The binder in this walk-through, a nanobody, covers a mostly helical face of a DNA-binding NtrC family response regulator from the Rhizobium/Agrobacterium group. The surface mixes acidic side chains with exposed nonpolar and aromatic ones, and is bordered by loops and a strand. All structures and binding outcomes here come from computation, and none has been measured.

Target sequence: MQADEVETILVASSDALQRSMIAKYLRECGYSVIEATGFDDARIAIGHYEVDVVVSDTQMRDGTGFDLSTYIRSRHLDIEIILTQSLVKTAQVAGDLCEQGPLDQPYHPQRLVDEIKRLRAVR

Starting nanobody: QVQLVESGGGLVQAGGSLRLSCAASGFINDRSFMHWYRQAPGKEREWVAAITLSTGFTHYADSVKGRFTISRDNAKNTVYLQMNSLKPEDTAVYYCNVENWISGIDYDEYWGQGTQVTVSS

In silico complex, binder last:
């Protein structure tokens, strides 16, 4: 296995606002980001694209992050998967990945949490 | 059991267009995936495009993005591959593939027999 740095992250979430903003943050850190709207979309993406890390909600409309983890292991794919249960945890994971990435954090991950909550309240 | 029949292949000049069809017989679960693959002489079979039947979401190999479009006809249990701006490098046997959902992460996989596409310069 090659010891290359993470280049491509898949963000799997059925929450369109959260998914979009987390993906944008990671792209600003220099990552290539693939967005998946749920389990089915994520599963096909990891089968056909070069994905290094998956950040997935634990619960999605059409399956779970646990199912996705099981799929990755059953296909012996060299993909790290990180499961998150909340917006705060997802933002923290994004921040951690961003610190390890090719570019500096564009802003502190708490700002992601605050902005997403603000946009949810406006509707 | 699922059977897949591809059609629409043929000989076309570079720059031209073809539309492949994949007709499925038997039950296909709404949570299944349908794919197109291709295999050129002397090369390994390569993935071309996929569609998630539950959402209609589509995915493409880099080599065909912007030129090929995968789509489905819900009423006819049929998947299409619209191929535009064809190049000689697209010459291959094109195969339809279904991953038919059973439960959880378990799928049965089915292949068609293929349809030849030849792009002349």
């Amino acid at each position: 296995m090659q010891a290359d740095e993470v280049e491509t992250i898949l963000v799997a979430s059925s929450d369109a606002l959260q998914r979009s903003m987390i993906a944008k943050y990671l792209r600003e850190c220099g990552y290539s980001v693939i967005e998946a709207t749920g389990f089915d979309d994520a599963r096909i993406a990891i089968g056909h694209y070069e994905v290094d890390v998956v950040v997935s909600d634990t619960q999605m409309r059409d399956g779970t992050g646990f199912d996705l983890s099981t799929y990755i292991r059953s296909r012996h794919l060299d993909i790290e998967i990180i499961l998150t249960q909340s917006l705060v945890k997802t933002a923290q994971v994004a921040g951690d990945l961003c610190e390890q990435g090719p570019l500096d954090q564009p802003y502190h991950p708490q700002r992601l949490v605050d902005e997403i909550k603000r946009l949810r309240a406006v509707r | 059991q699922v059977q897949l029949v591809e059609s629409g292949g043929g000989l076309v000049q570079a720059g031209g267009s073809l539309r492949l069809s994949c007709a499925a017989s038997g039950f296909i679960n709404d949570r299944s995936f349908m794919h197109w693959y291709r295999q050129a002489p002397g090369k390994e079979r390569e993935w071309v495009a996929a569609i998630t039947l539950s959402t209609g979401f589509t995915h493409y190999a880099d080599s065909v993005k912007g030129r090929f479009t995968i789509s489905r006809d819900n009423a006819k249990n049929t998947v299409y591959l619209q191929m535009n701006s064809l190049k000689p490098e697209d010459t291959a046997v094109y195969y339809c593939n279904v991953e038919n959902w059973i439960s959880g992460i378990d799928y049965d996989e089915y292949w068609g027999q293929g349809t030849q596409v030849t792009v002349s310069s």

Numbering runs sequentially along each chain, without an antibody scheme. At the outset, the binder's CDR1 and CDR2 gather around the target's D40, D41 and I44, its framework meets H48 and Y49, and CDR3 reaches R43 and the area around Y71. Each step alters the working design, meaning the best so far.

The first step, I105->N in CDR3, gives a predicted loss. The isoleucine lies against the target's F39, D67, T70 and Y71, whereas the asparagine variant cannot be placed reliably. A polar amide is probably a poor partner for the aromatic rings here.

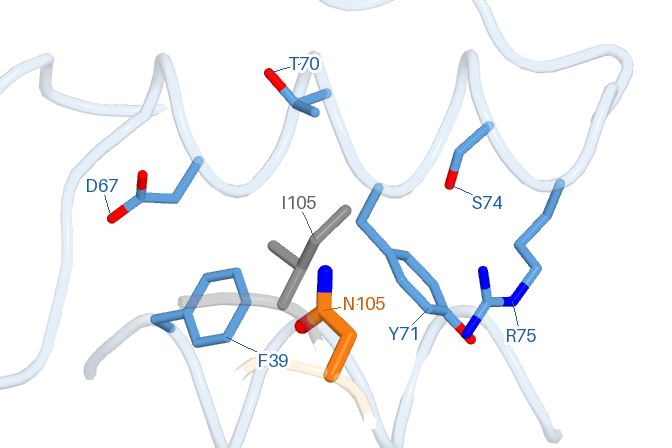
I105->N near the target's F39, D67, T70 and Y71, with the old side chain gray, the new one orange and target residues blue. Here and below, any dashes link polar atoms that lie close in one sampled model; some don't hold up in repeat predictions, and the text doesn't count them.

With R31->N in CDR1, predicted affinity decreases. The arginine forms a salt bridge with the target's D40 and a hydrogen bond to the backbone of D62. Asparagine is shorter and uncharged, so it is unlikely to do the same, although the variant's position is too uncertain to tell.

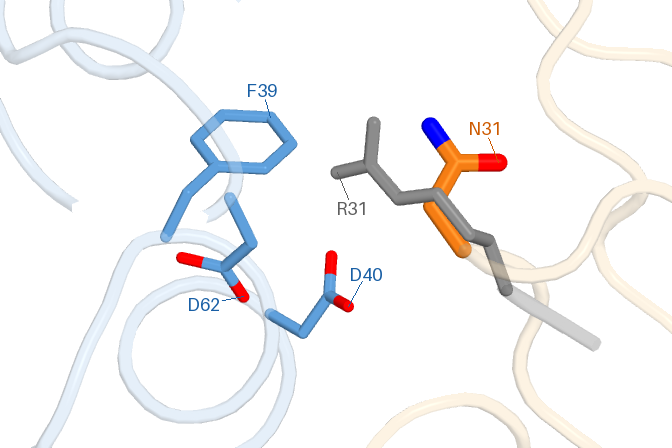
R31->N with the target's F39, D40 and D62.

H59->R in CDR2 is predicted to be advantageous. The histidine touches the target's I44 and Y49 and hydrogen-bonds to Y49. Arginine gives up that bond but still rests against both residues, and it adds contact with A45, a salt bridge with D41 and a hydrogen bond to the backbone of E35. Its long stem can cover nonpolar surface while its charged tip reaches polar partners, which seems to outweigh the binder's H35 losing touch with I44 and H48. R59 enters the working design.

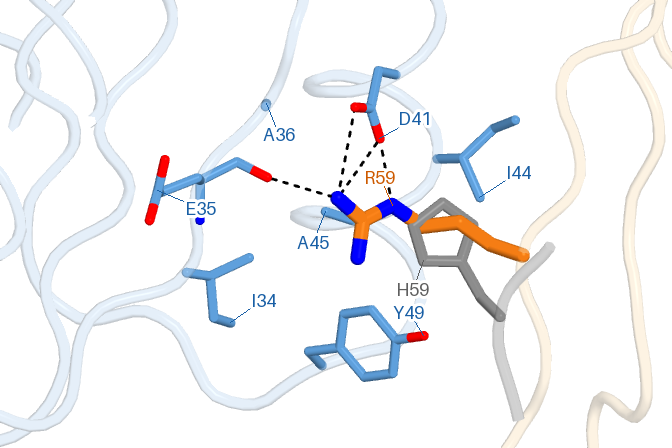
H59->R with the target's E35, D41, I44, A45 and Y49.

The I105->L variant is expected to be a weaker binder. Leucine meets the same target residues as isoleucine, F39, D67, T70 and Y71, so the contacts do not explain the difference. The two isomers branch at different carbons, and shape may matter.

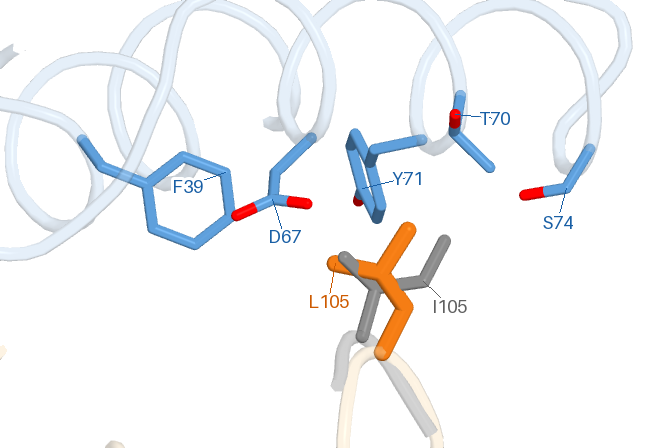
I105->L among the target's F39, D67, T70 and Y71.

F33->R in CDR1 brings a large predicted loss. The phenylalanine ring lies across the target's D40, R43 and I44, and with arginine the model finds no dependable arrangement. A nearby aspartate might seem to invite a positive charge, but that charge would also sit beside R43, and the nonpolar ring would be gone.

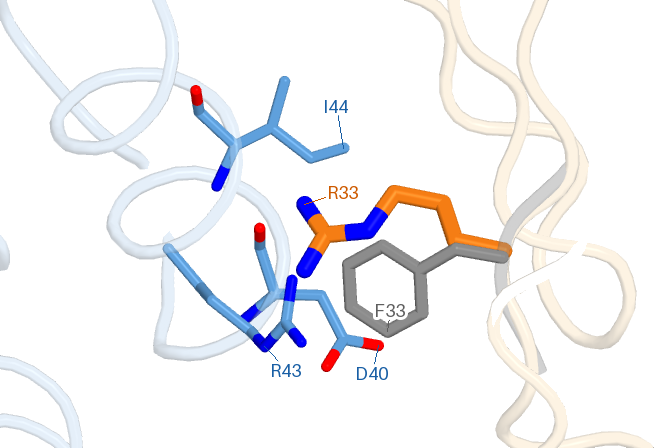
F33->R, superimposed on the earlier complex, with the target's D40, R43 and I44.

Next, F57->Y in CDR2 is predicted to be severely damaging. The phenylalanine rests against the target's D41, while the tyrosine variant has no trustworthy placement. The only addition is a hydroxyl, which suggests little tolerance for extra length or polarity.

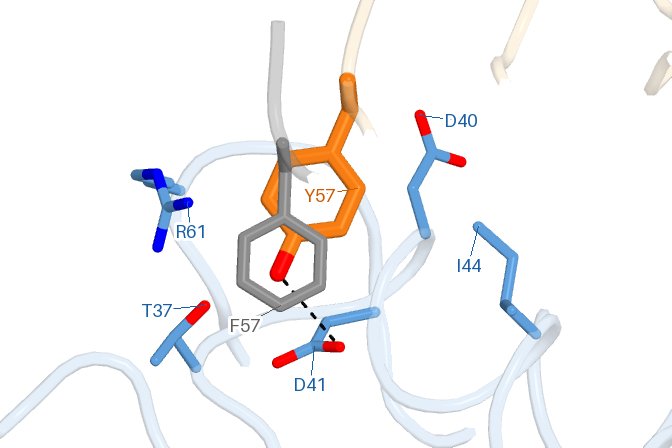
F57->Y near the target's T37, D40 and D41.

Predicted affinity decreases sharply with F33->H, and the binding arrangement becomes uncertain. Histidine retains a ring, but a smaller and more polar one. Taken with the arginine result, this suggests that the surface formed by the target's D40, R43 and I44 prefers a broad nonpolar face.

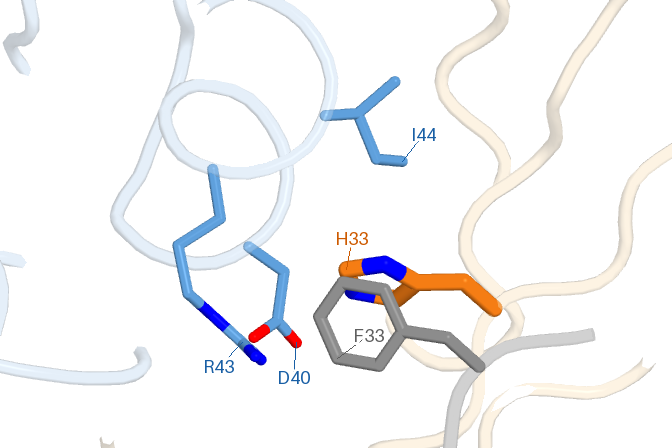
F33->H beside the target's D40, R43 and I44.

A50->E in CDR2 produces a large predicted loss. Alanine's methyl group touches the target's I44, and the glutamate variant cannot be positioned with any assurance. Glutamate probably crowds this spot and brings a negative charge against nonpolar surface on an already acidic helix.

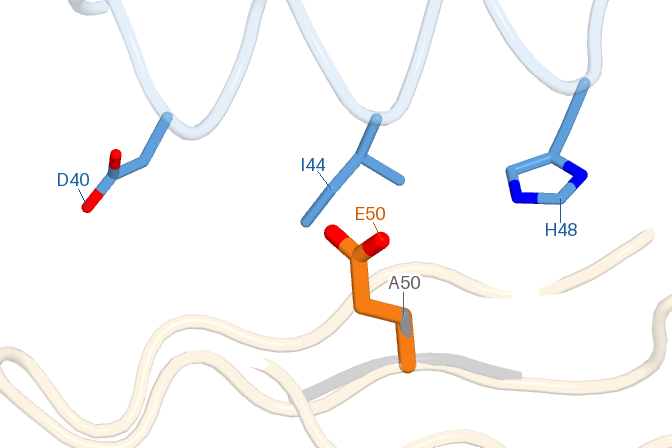
A50->E, overlaid on the earlier complex, with the target's D40, I44 and H48.

For F57->L, the result is a predicted gain. Leucine leans on the target's D41 just as phenylalanine does, and the binder's R59 loses its contact with A45. These contacts do not account for the gain, though a smaller nonpolar side chain may fit more easily, in keeping with the tyrosine result. L57 is carried forward.

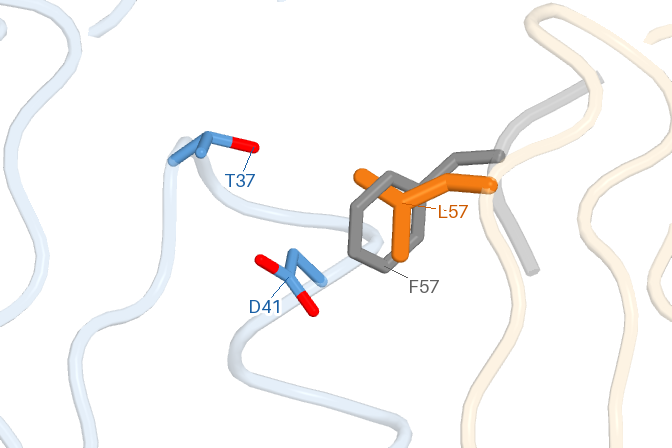
F57->L next to the target's T37 and D41.

The next step combines S54->Y and L57->V in CDR2, and predicted affinity increases. Serine, hydrogen-bonded to the target's D40 in the starting design, only grazes it by now, whereas tyrosine lies against D62. Valine keeps the contact with D41. Nearby, the binder's T52 gains contact with D40, and T55 hydrogen-bonds to D40 and touches D62. The loop seems to settle more fully onto the target, but neither replacement can be credited alone. Both join the working design.

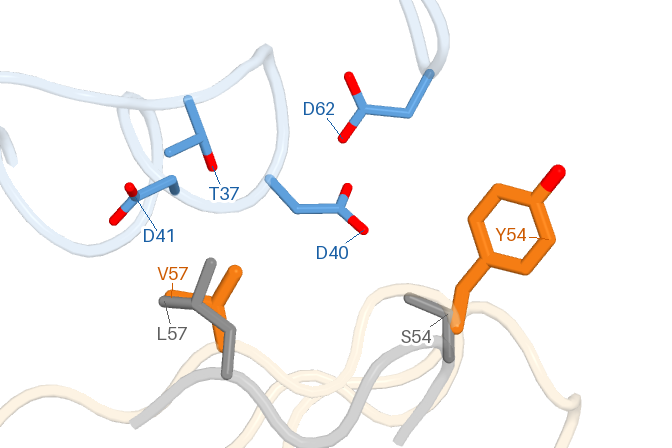
S54->Y and L57->V with the target's T37, D40, D41 and D62.

R59->N is expected to make a much weaker binder. The arginine's links to the target's E35, D41, I44 and Y49 disappear, and the nanobody is modelled in a different orientation, with asparagine against F66. Arginine's reach and charge may therefore help hold the binder in place.

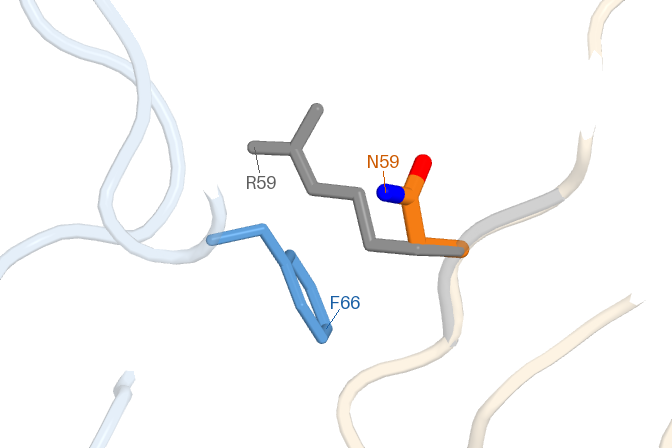
R59->N by the target's F66, with the old binder superimposed on the new arrangement.

Together, A50->L and R59->M give a large predicted loss, with no reliable model of the complex. Leucine adds bulk where alanine meets the target's I44. Methionine is long and flexible, but cannot reproduce arginine's salt bridge with D41 or its hydrogen bond to the E35 backbone. Either replacement could be responsible.

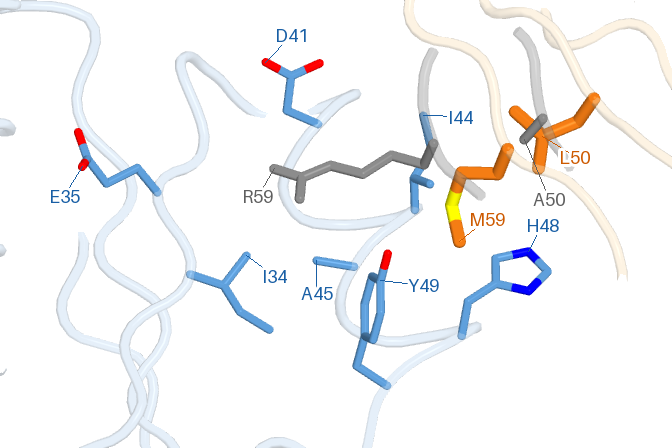
A50->L and R59->M near the target's E35, D41, I44 and Y49.

Pairing A50->V with R59->K is predicted to be strongly damaging. Valine still touches the target's I44, and lysine preserves both the D41 salt bridge and contact with I44. However, the E35 backbone bond and the Y49 contact are gone, and the binder's I105 loses F39. Lysine may lack the reach of arginine's broad tip, or valine may push the binder out of position; this step cannot separate the two.

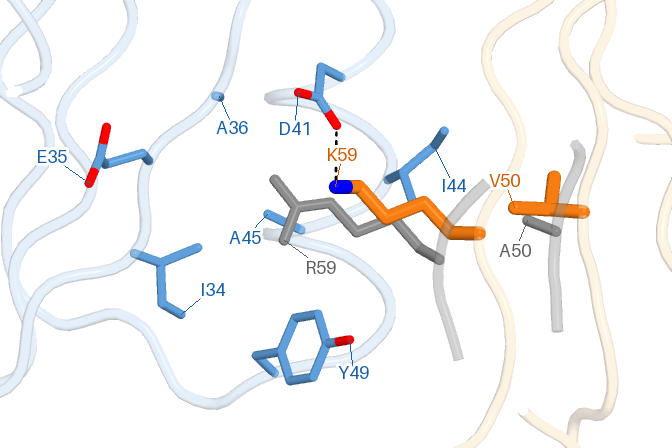
A50->V and R59->K with the target's E35, D41, I44 and Y49.

When Y54->F accompanies R59->Y, predicted affinity decreases steeply and the placement is unresolved. Phenylalanine removes the hydroxyl from the ring that meets the target's D62, while tyrosine removes the charge that pairs with D41. The other results at position 59 make the lost arginine a likely cause, but the hydroxyl's role remains unknown.

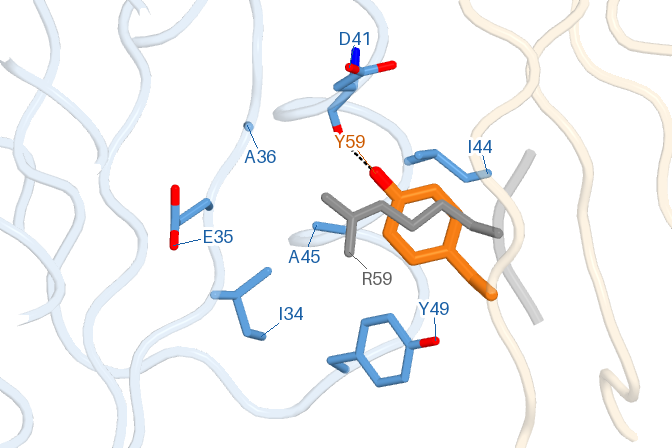
R59->Y beside the target's E35, D41, I44 and Y49.

R31->N, applied to the current working design, yields a large predicted loss and again an uncertain complex. By this stage the arginine has no salt bridge with the target's D40, only its hydrogen bond to the D62 backbone. That bond, or the general attraction of a positive charge to this acidic area, appears to matter even so.

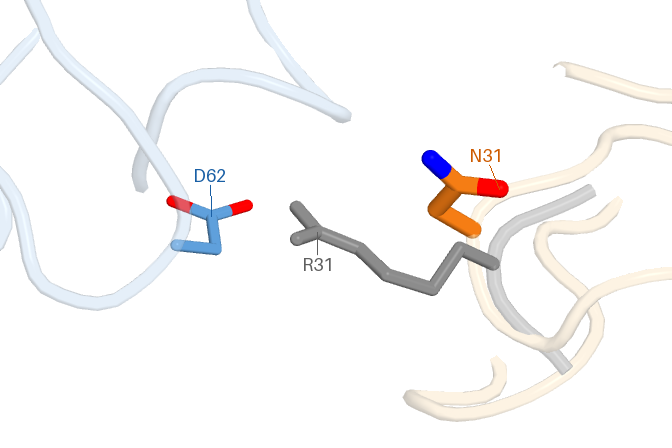
R31->N, laid over the earlier complex, with the target's D62.

The variant carrying R31->Y and F33->H is expected to be a far weaker binder, and it has no convincing placement. It gives up both the arginine that bonds to the target's D62 backbone and the phenylalanine covering D40, R43 and I44. Since F33->H alone is already predicted to be very damaging, little can be concluded about tyrosine at position 31.

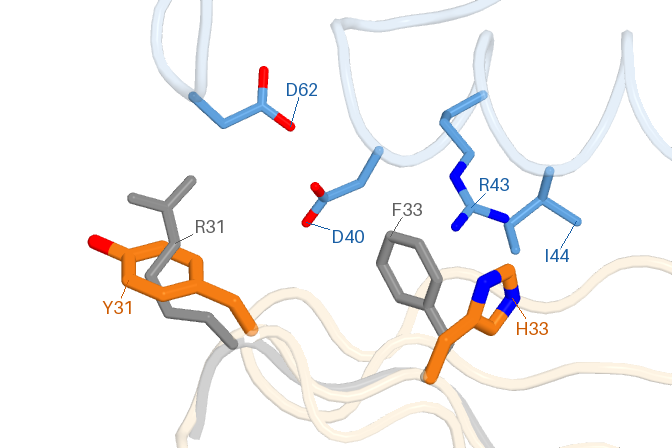
R31->Y and F33->H, overlaid on the earlier complex, with the target's D40, R43, I44 and D62.

The best design overall carries S54->Y, F57->V (by way of leucine) and H59->R, all in CDR2. It is expected to be a much stronger binder than the starting nanobody, and its interface is modelled with confidence.

Final nanobody: QVQLVESGGGLVQAGGSLRLSCAASGFINDRSFMHWYRQAPGKEREWVAAITLYTGVTRYADSVKGRFTISRDNAKNTVYLQMNSLKPEDTAVYYCNVENWISGIDYDEYWGQGTQVTVSS

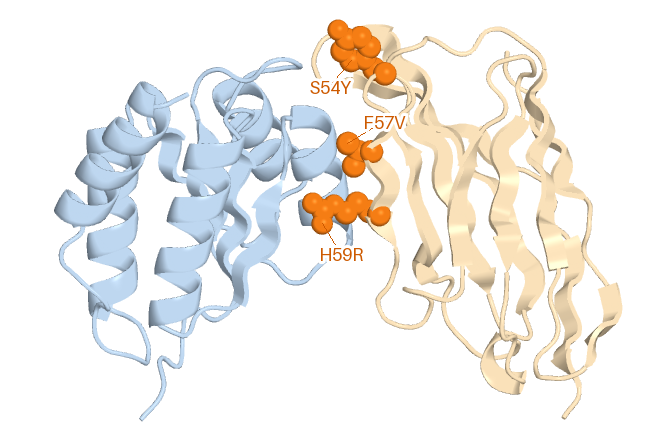
The final complex, with the target pale blue, the binder pale orange and side chains that differ from the start as orange spheres.

Against this target, the predictions favor a binder that covers the nonpolar surface around I44 and reaches the acidic residues beside it. In the binder, this means arginine at 59 to span the target's E35, D41, I44 and Y49, and arginine at 31 for the D62 backbone. It also means phenylalanine at 33 and a small alanine at 50 against I44, with isoleucine at 105 against F39 and Y71. Position 57 does best with a compact nonpolar side chain, and valine there is favored together with tyrosine at 54. The binder's W47, T52, T55, Y60 and E99 also make contacts, but their importance is untested. The predictions argue against polar side chains at 33 and 105, glutamate and possibly any added bulk at 50, tyrosine at 57, and giving up either arginine.